Mutations in a nanobody designed against a DUF2188 domain-containing protein

Target, a DUF2188 domain-containing protein from Spirochaetia: MSYTIWRVGQDGESFQLSNMGSTANKERAMEKVRNLNERLHQSEPNTTDRFVVRDASGKEMKPGA

Starting nanobody (VHH), numbered sequentially along the chain: QVQLVETGGGLVQPGGSLRLSCTASGFTIEFSNMNWVRQAPGKGLEWLSLIHALSDDTSYADSVKGRFTISRDNAKNTLYLQMNSLQPDDTAVYFCARSWSQTPTPGEFPRFHWGQGTQVTVSS

All structures and binding effects described here were predicted by computation, and none is an experimental observation.

The first candidate carried T28I, and its affinity for the target was estimated to be lower than that of the starting nanobody, which remained the working design. In CDR1, T28 had formed a hydrogen bond to target S43 and a backbone hydrogen bond to target E44. Isoleucine replaces the hydroxyl with a larger, nonpolar group, which may have fitted poorly at this polar end of a target helix. The variant could not be placed reliably on the target, so its contacts were unknown.

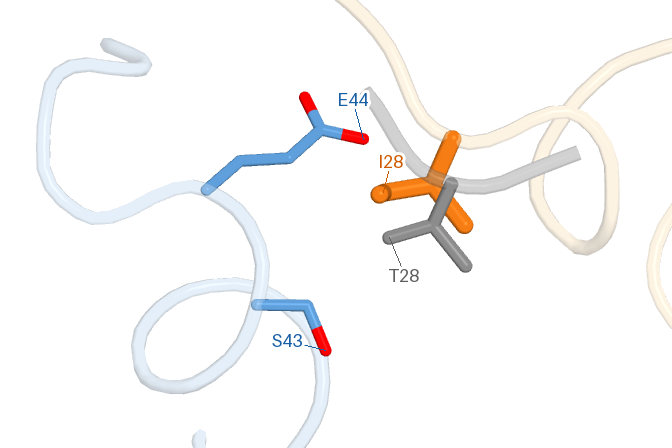
Binder mutation T28I beside target S43 and E44, with the old side chain in gray, the new one in orange and target residues in blue. Dashes in these pictures mark polar contacts in a single prediction; the text follows the consensus of the predictions, so the two can differ.

In the W100R variant, the predicted interaction with the target was preserved. The CDR3 tryptophan had lain against target R7, V8, G9, E13, S14, F15 and D49. Arginine exchanged this broad contact for salt bridges to E13 and D49, along with packing against E13 and a hydrogen bond to its backbone, but brought a positive charge near R7. Elsewhere, binder T28 gained packing against target S43, and binder H52 lost its hydrogen bond to target S18. The gains and losses appeared to cancel, and W100 was retained.

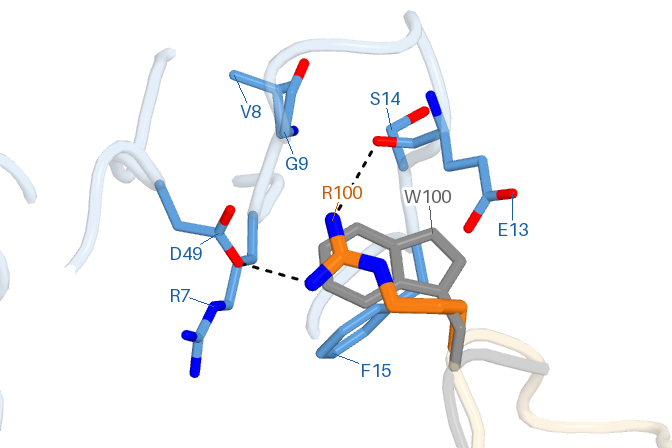
Binder mutation W100R among target R7, V8, G9, E13, S14, F15 and D49.

With S55P, the modelled hold of the binder on the target loosened. S55, in CDR2, had rested against target N19, whereas the variant had no dependable binding geometry. Proline restricts the backbone and lacks an amide hydrogen, so it may have distorted the loop that also presents binder L54 to target L17, L36 and F51. The mutation was discarded.

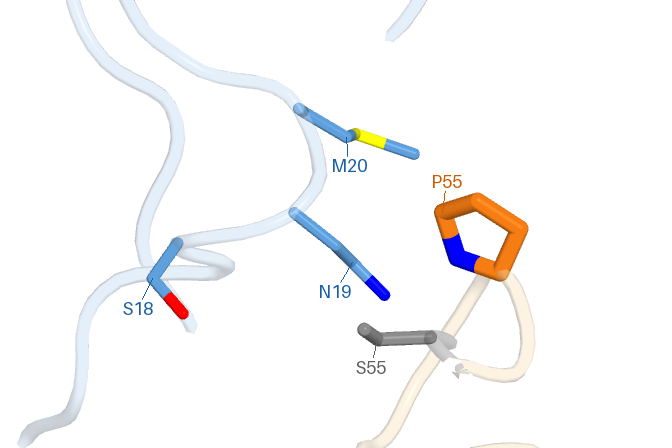
Binder mutation S55P near target S18, N19 and M20.

The affinity of the T28R variant was estimated to be lower than that of the working design, and threonine was kept. No trustworthy complex showed what became of the hydrogen bonds to target S43 and E44. Arginine could in principle pair with E44, but this result, like that for isoleucine, suggested that the site accommodated larger side chains poorly.

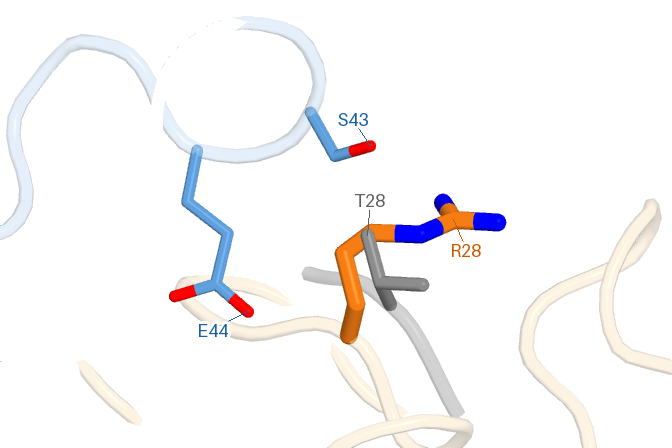
Binder mutation T28R beside target S43 and E44.

In the F27R/E30A/N33W/W100N variant, the computed interaction was greatly weakened. In the working design, F27 grazed target E44, E30 formed a salt bridge with target R39, N33 lay against target F15, and W100 covered the strand surface around F15. Alanine cannot form that salt bridge, and asparagine offers much less surface than tryptophan, while position 33 gained considerable bulk. The new contacts could not be resolved, nor the loss assigned to one mutation, and none was retained.

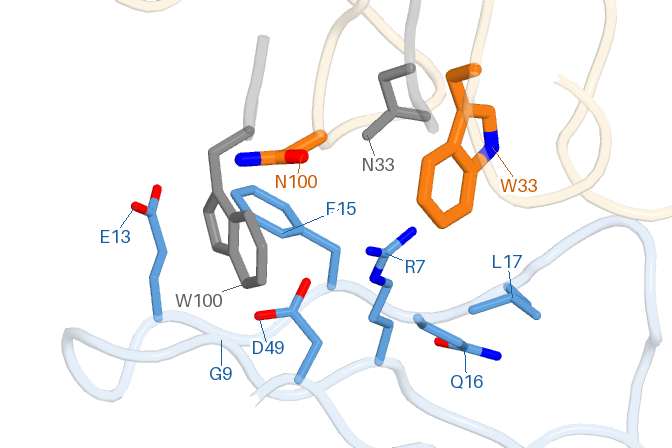
Binder mutations W100N and N33W with target R7, G9, E13, F15, Q16, L17 and D49.

With F31D/S32G/R98W/R111Q, the predicted hold on the target loosened sharply, and the candidate was set aside. Binder F31 had contacted target helix residues R39 and L40 and made a backbone hydrogen bond to target R7, which binder S32 only brushed. In CDR3, R98 had lain near the like charge of target R7, and R111 had paired with target E13. No reliable complex emerged. Any relief of repulsion at position 98 was presumably outweighed by other effects, such as losing the aromatic ring or the salt bridge.

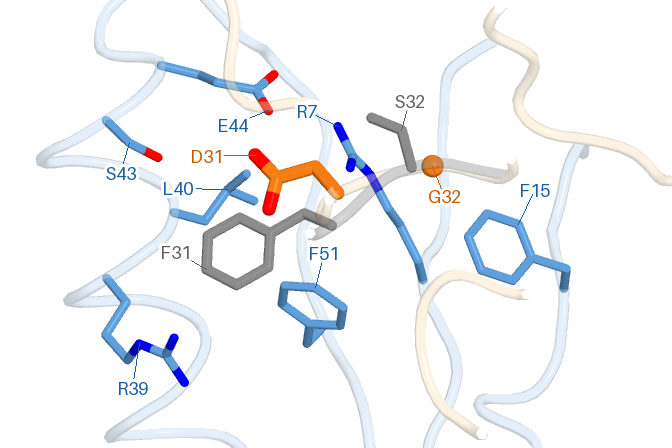
Binder mutations F31D and S32G, laid onto the earlier design's pose, with target R7, F15, R39, L40, S43, E44 and F51.

The F31W variant was estimated to bind more weakly than the working design. Tryptophan preserved the aromatic character of the residue that had met target R39 and L40, yet the variant's position on the target was uncertain. The larger indole may have been too bulky to sit against the helix while maintaining the backbone hydrogen bond to target R7. Phenylalanine was retained.

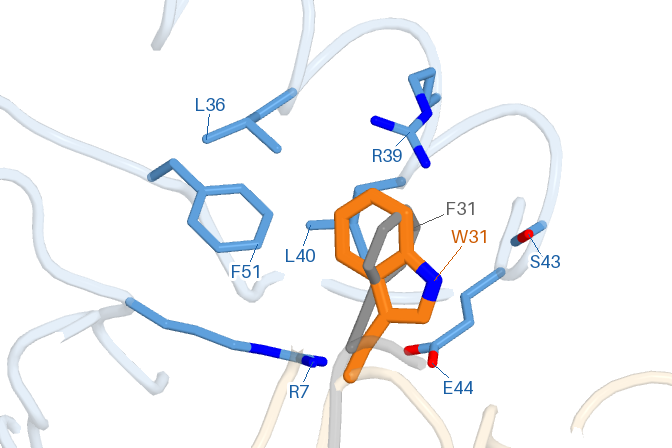
Binder mutation F31W among target R7, L36, R39, L40, S43, E44 and F51.

In the N33L variant, the predicted interaction was greatly strengthened. Both residues at this CDR1 position contacted target F15, but leucine presented a hydrocarbon surface to the phenyl ring in place of a polar amide. It probably improved hydrophobic packing and avoided the cost of removing water from the amide, with little change in size. Binder Q102 also gained a hydrogen bond to the backbone of target Q16. This candidate became the working design.

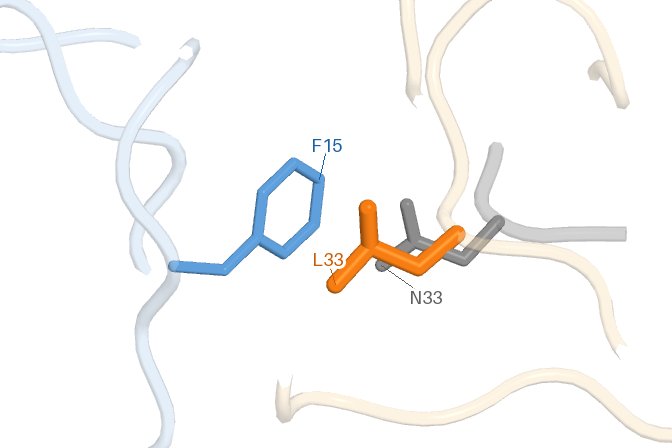
Binder mutation N33L beside target F15.

With T28N/S32E/L33V/W100Y, the modelled hold became much looser. In the working design, T28 was hydrogen bonded to and packed against target S43 and E44, S32 lightly touched target R7 and F15, and both L33 and W100 lay against F15. The variant gave no interpretable contacts. Valine and tyrosine may have covered the F15 region less fully, and glutamate added charge and bulk nearby, but these effects could not be separated. The mutations were dropped.

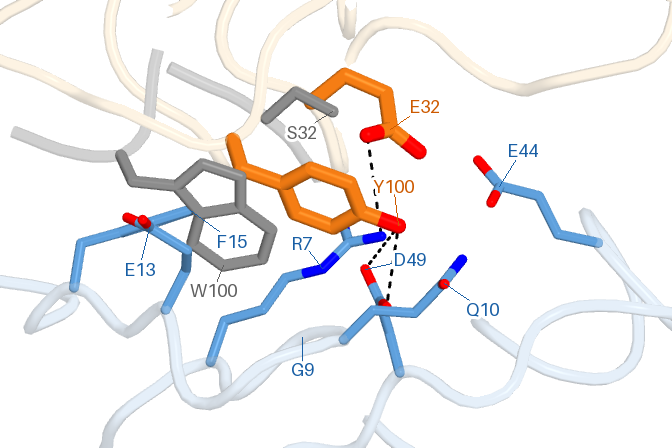
Binder mutations W100Y and S32E with target R7, G9, Q10, E13, F15, E44 and D49.

The affinity of the L33W/S55D/W100M/R111K variant was estimated to be far below that of the working design, which was kept. The candidate replaced L33 and W100, both partners of target F15, together with S55 beside target N19 and R111 opposite target E13. Its binding mode was unresolved. Crowding at position 33 and loss of the flat ring at position 100 were plausible causes, although neither was isolated.

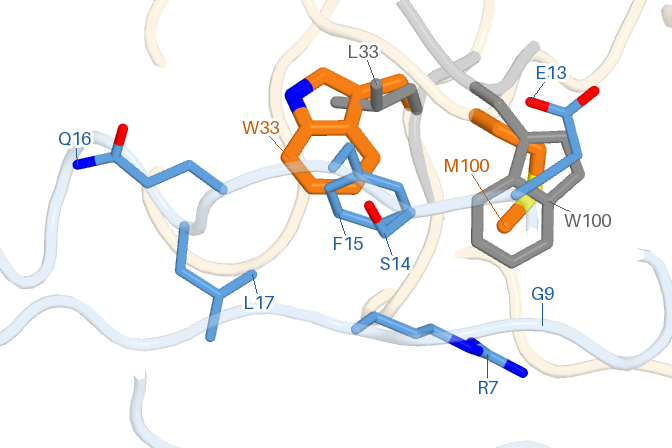
Binder mutations W100M and L33W, laid onto the earlier design's pose, with target R7, G9, E13, S14, F15, Q16 and L17.

In the variant carrying R111K alone, the computed interaction was maintained. Arginine had both packed against target E13 and formed a salt bridge with it, and lysine kept only the salt bridge. The extra packing therefore seemed dispensable, and R111K by itself was unlikely to explain the preceding loss. The working design retained R111.

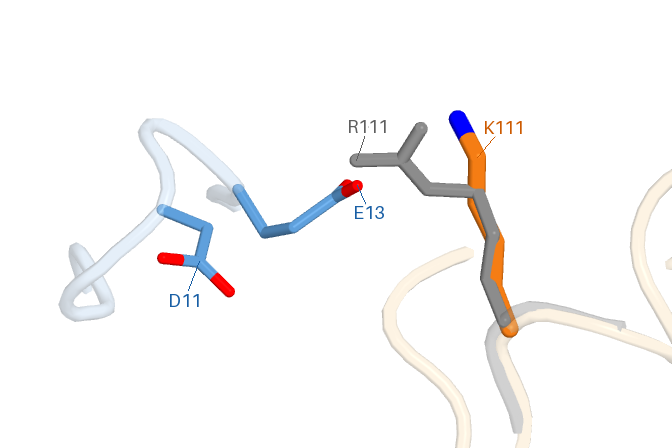
Binder mutation R111K near target D11 and E13.

With T28S, the predicted hold on the target was essentially unchanged. Serine kept the backbone hydrogen bond and packing with target E44, but lost threonine's side-chain hydrogen bonds and its contact with target S43. Those contacts apparently contributed little, which pointed to size as the likelier difficulty with isoleucine and arginine. The candidate was not adopted.

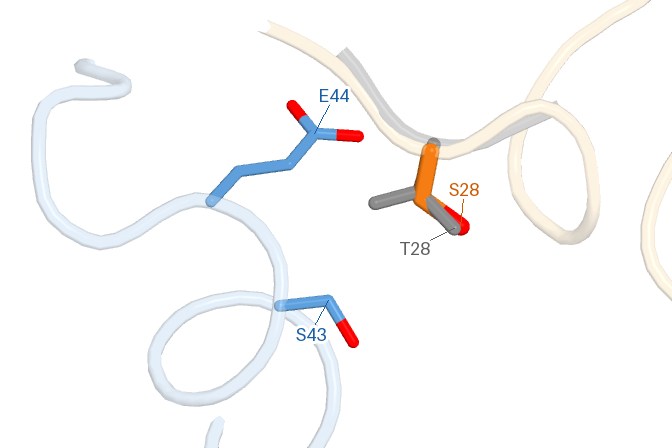
Binder mutation T28S beside target S43 and E44.

The E30W/L33Y/L54T/W100H variant had a far lower estimated affinity than the working design and was rejected. It removed the charge that paired with target R39, shortened the leucine that reached target L17, L36 and F51, and placed more polar rings at positions that had contacted target F15. Any of these could have damaged the interface, and no credible bound structure was available to distinguish among them.

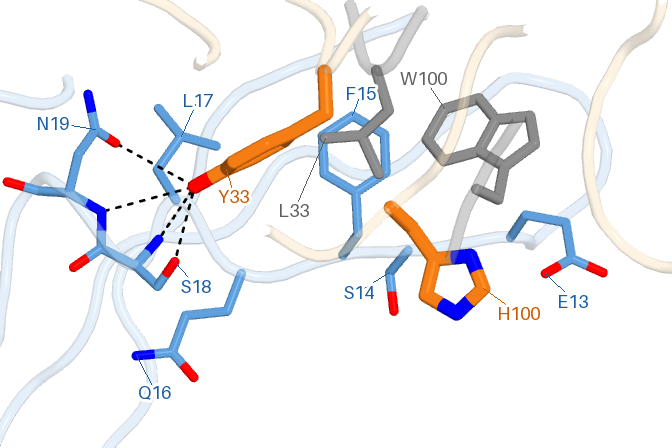
Binder mutations W100H and L33Y with target E13, S14, F15, Q16, L17, S18 and N19.

In the L33F variant, the modelled interaction was severely weakened, and leucine was kept. Phenylalanine might have been expected to stack with target F15, but the leucine contact gave way to a complex too uncertain to interpret. Hydrophobicity alone was evidently insufficient. The space beside F15 probably suited a medium aliphatic side chain better than a rigid ring, consistent with the losses in the combined candidates carrying tryptophan or tyrosine here.

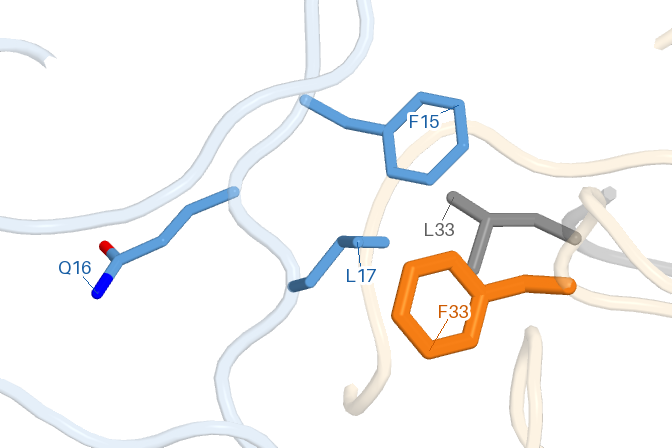
Binder mutation L33F beside target F15, Q16 and L17.

With F27Y, the computed hold stayed about the same. Phenylalanine at this CDR1 position had made only marginal contact with target E44, whereas tyrosine, with its added hydroxyl, settled against it. The fuller contact brought no clear benefit, perhaps because it lay at the edge of the interface, and the mutation was not carried forward.

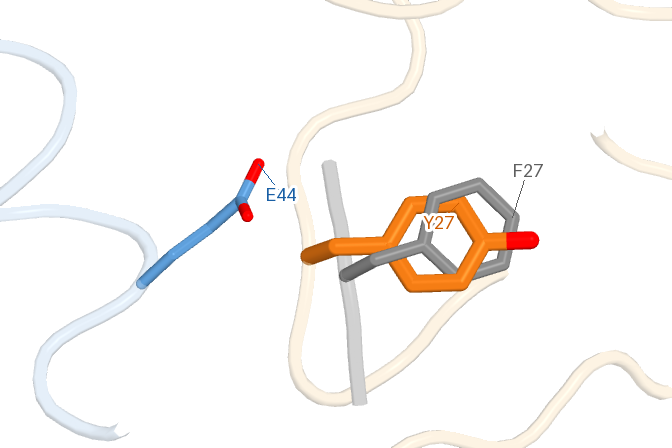
Binder mutation F27Y beside target E44.

The affinity of the H52E variant was estimated to be higher than that of the working design. Histidine and glutamate at this CDR2 position each formed a hydrogen bond to target S18, so the contacts alone did not explain the gain. A charged carboxylate may have been the better acceptor for that bond. H52E joined N33L in the working design.

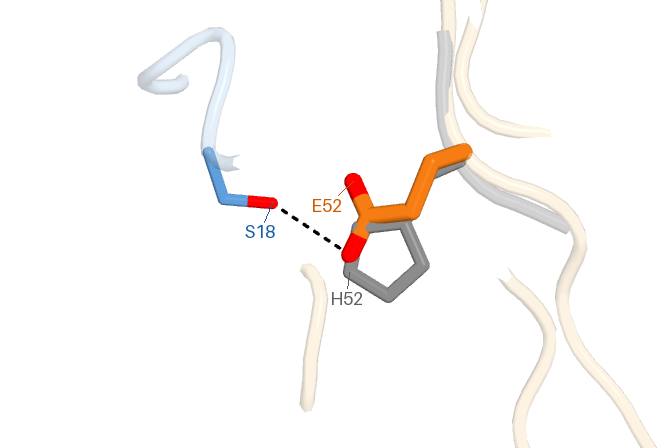
Binder mutation H52E beside target S18.

When T28S was introduced into the N33L/H52E background, the predicted interaction was preserved. Serine again gave up the hydrogen bond and packing with target S43 while keeping the packing and backbone hydrogen bond with target E44. Binder F31 additionally came into contact with target F51, without an evident net gain. The working design was left as it was.

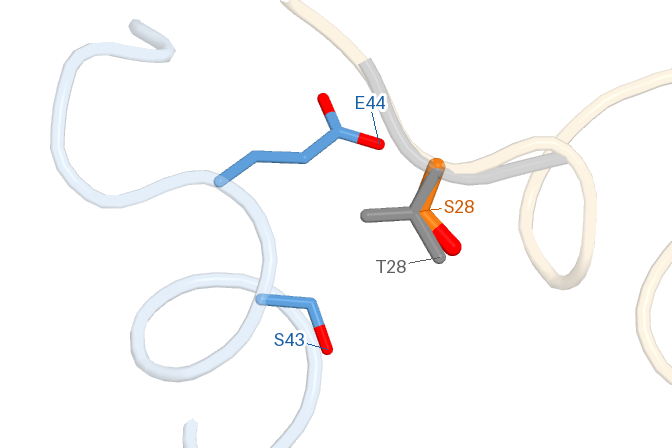
Binder mutation T28S with target S43 and E44.

With F27L/T28S/D57T/F112M, the modelled hold on the target tightened, and all four mutations were adopted. L27 skimmed target E44 as phenylalanine had, and S28 kept its contacts with E44 but not with target S43. In CDR2, D57 had by this stage only a glancing contact with target N19, and T57 had no persistent partner. Neither residue at CDR3 position 112 steadily engaged the target. Binder F31 gained contact with target F51, but had also done so with T28S alone, which was neutral. The contacts thus left the improvement unexplained, although an indirect effect on loop conformation was possible.

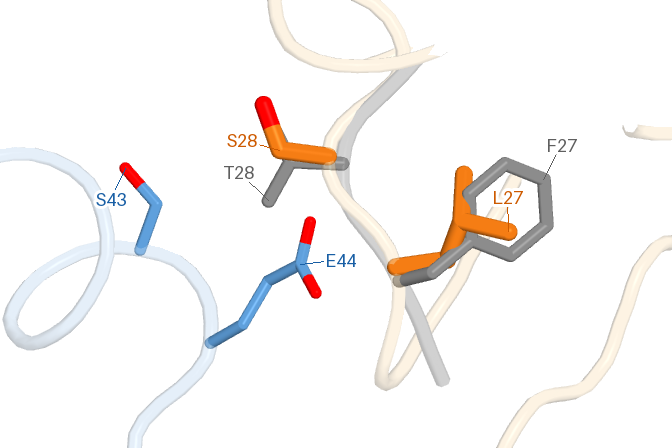
Binder mutations T28S and F27L beside target S43 and E44.

The best design overall was F27L/T28S/N33L/H52E/D57T/F112M, which had a confidently modelled interface and was predicted to bind far better than the starting nanobody.

Final sequence: QVQLVETGGGLVQPGGSLRLSCTASGLSIEFSLMNWVRQAPGKGLEWLSLIEALSDTTSYADSVKGRFTISRDNAKNTLYLQMNSLQPDDTAVYFCARSWSQTPTPGEFPRMHWGQGTQVTVSS

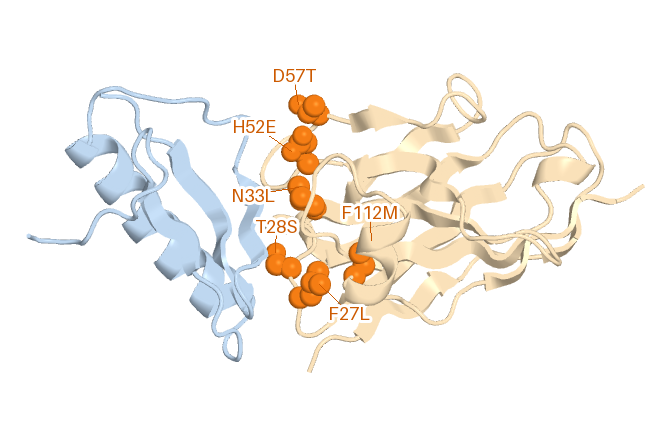
The whole final complex, with the target in pale blue, the binder in pale orange and side chains that differ from the start as orange spheres.

Taken together, the predictions favored a binder that surrounded target F15 with closely fitting nonpolar groups. Leucine at binder position 33 gave the largest gain, and A53 and W100 shared that target residue, with the tryptophan extending across the neighboring strand surface. Arginine was tolerated at position 100, apparently by using target E13 and D49 instead. Binder F31 and L54 carried the nonpolar contact onto the target helix and F51, although L54 was never varied alone.

Around this core, the predictions favored glutamate at binder position 52 opposite target S18, and a small residue, serine or threonine, at position 28 beside target E44. Either arginine or lysine at position 111 paired with target E13. The final design also held the salt bridge from binder E30 to target R39 and the hydrogen bond from binder Q102 to target Q16, whose separate contributions were untested. The changes predicted to be worth avoiding were an aromatic ring at position 33, a larger ring at 31, bulkier side chains at 28 and proline at 55. Every candidate that replaced several of the principal contact residues at once was predicted to bind far more weakly.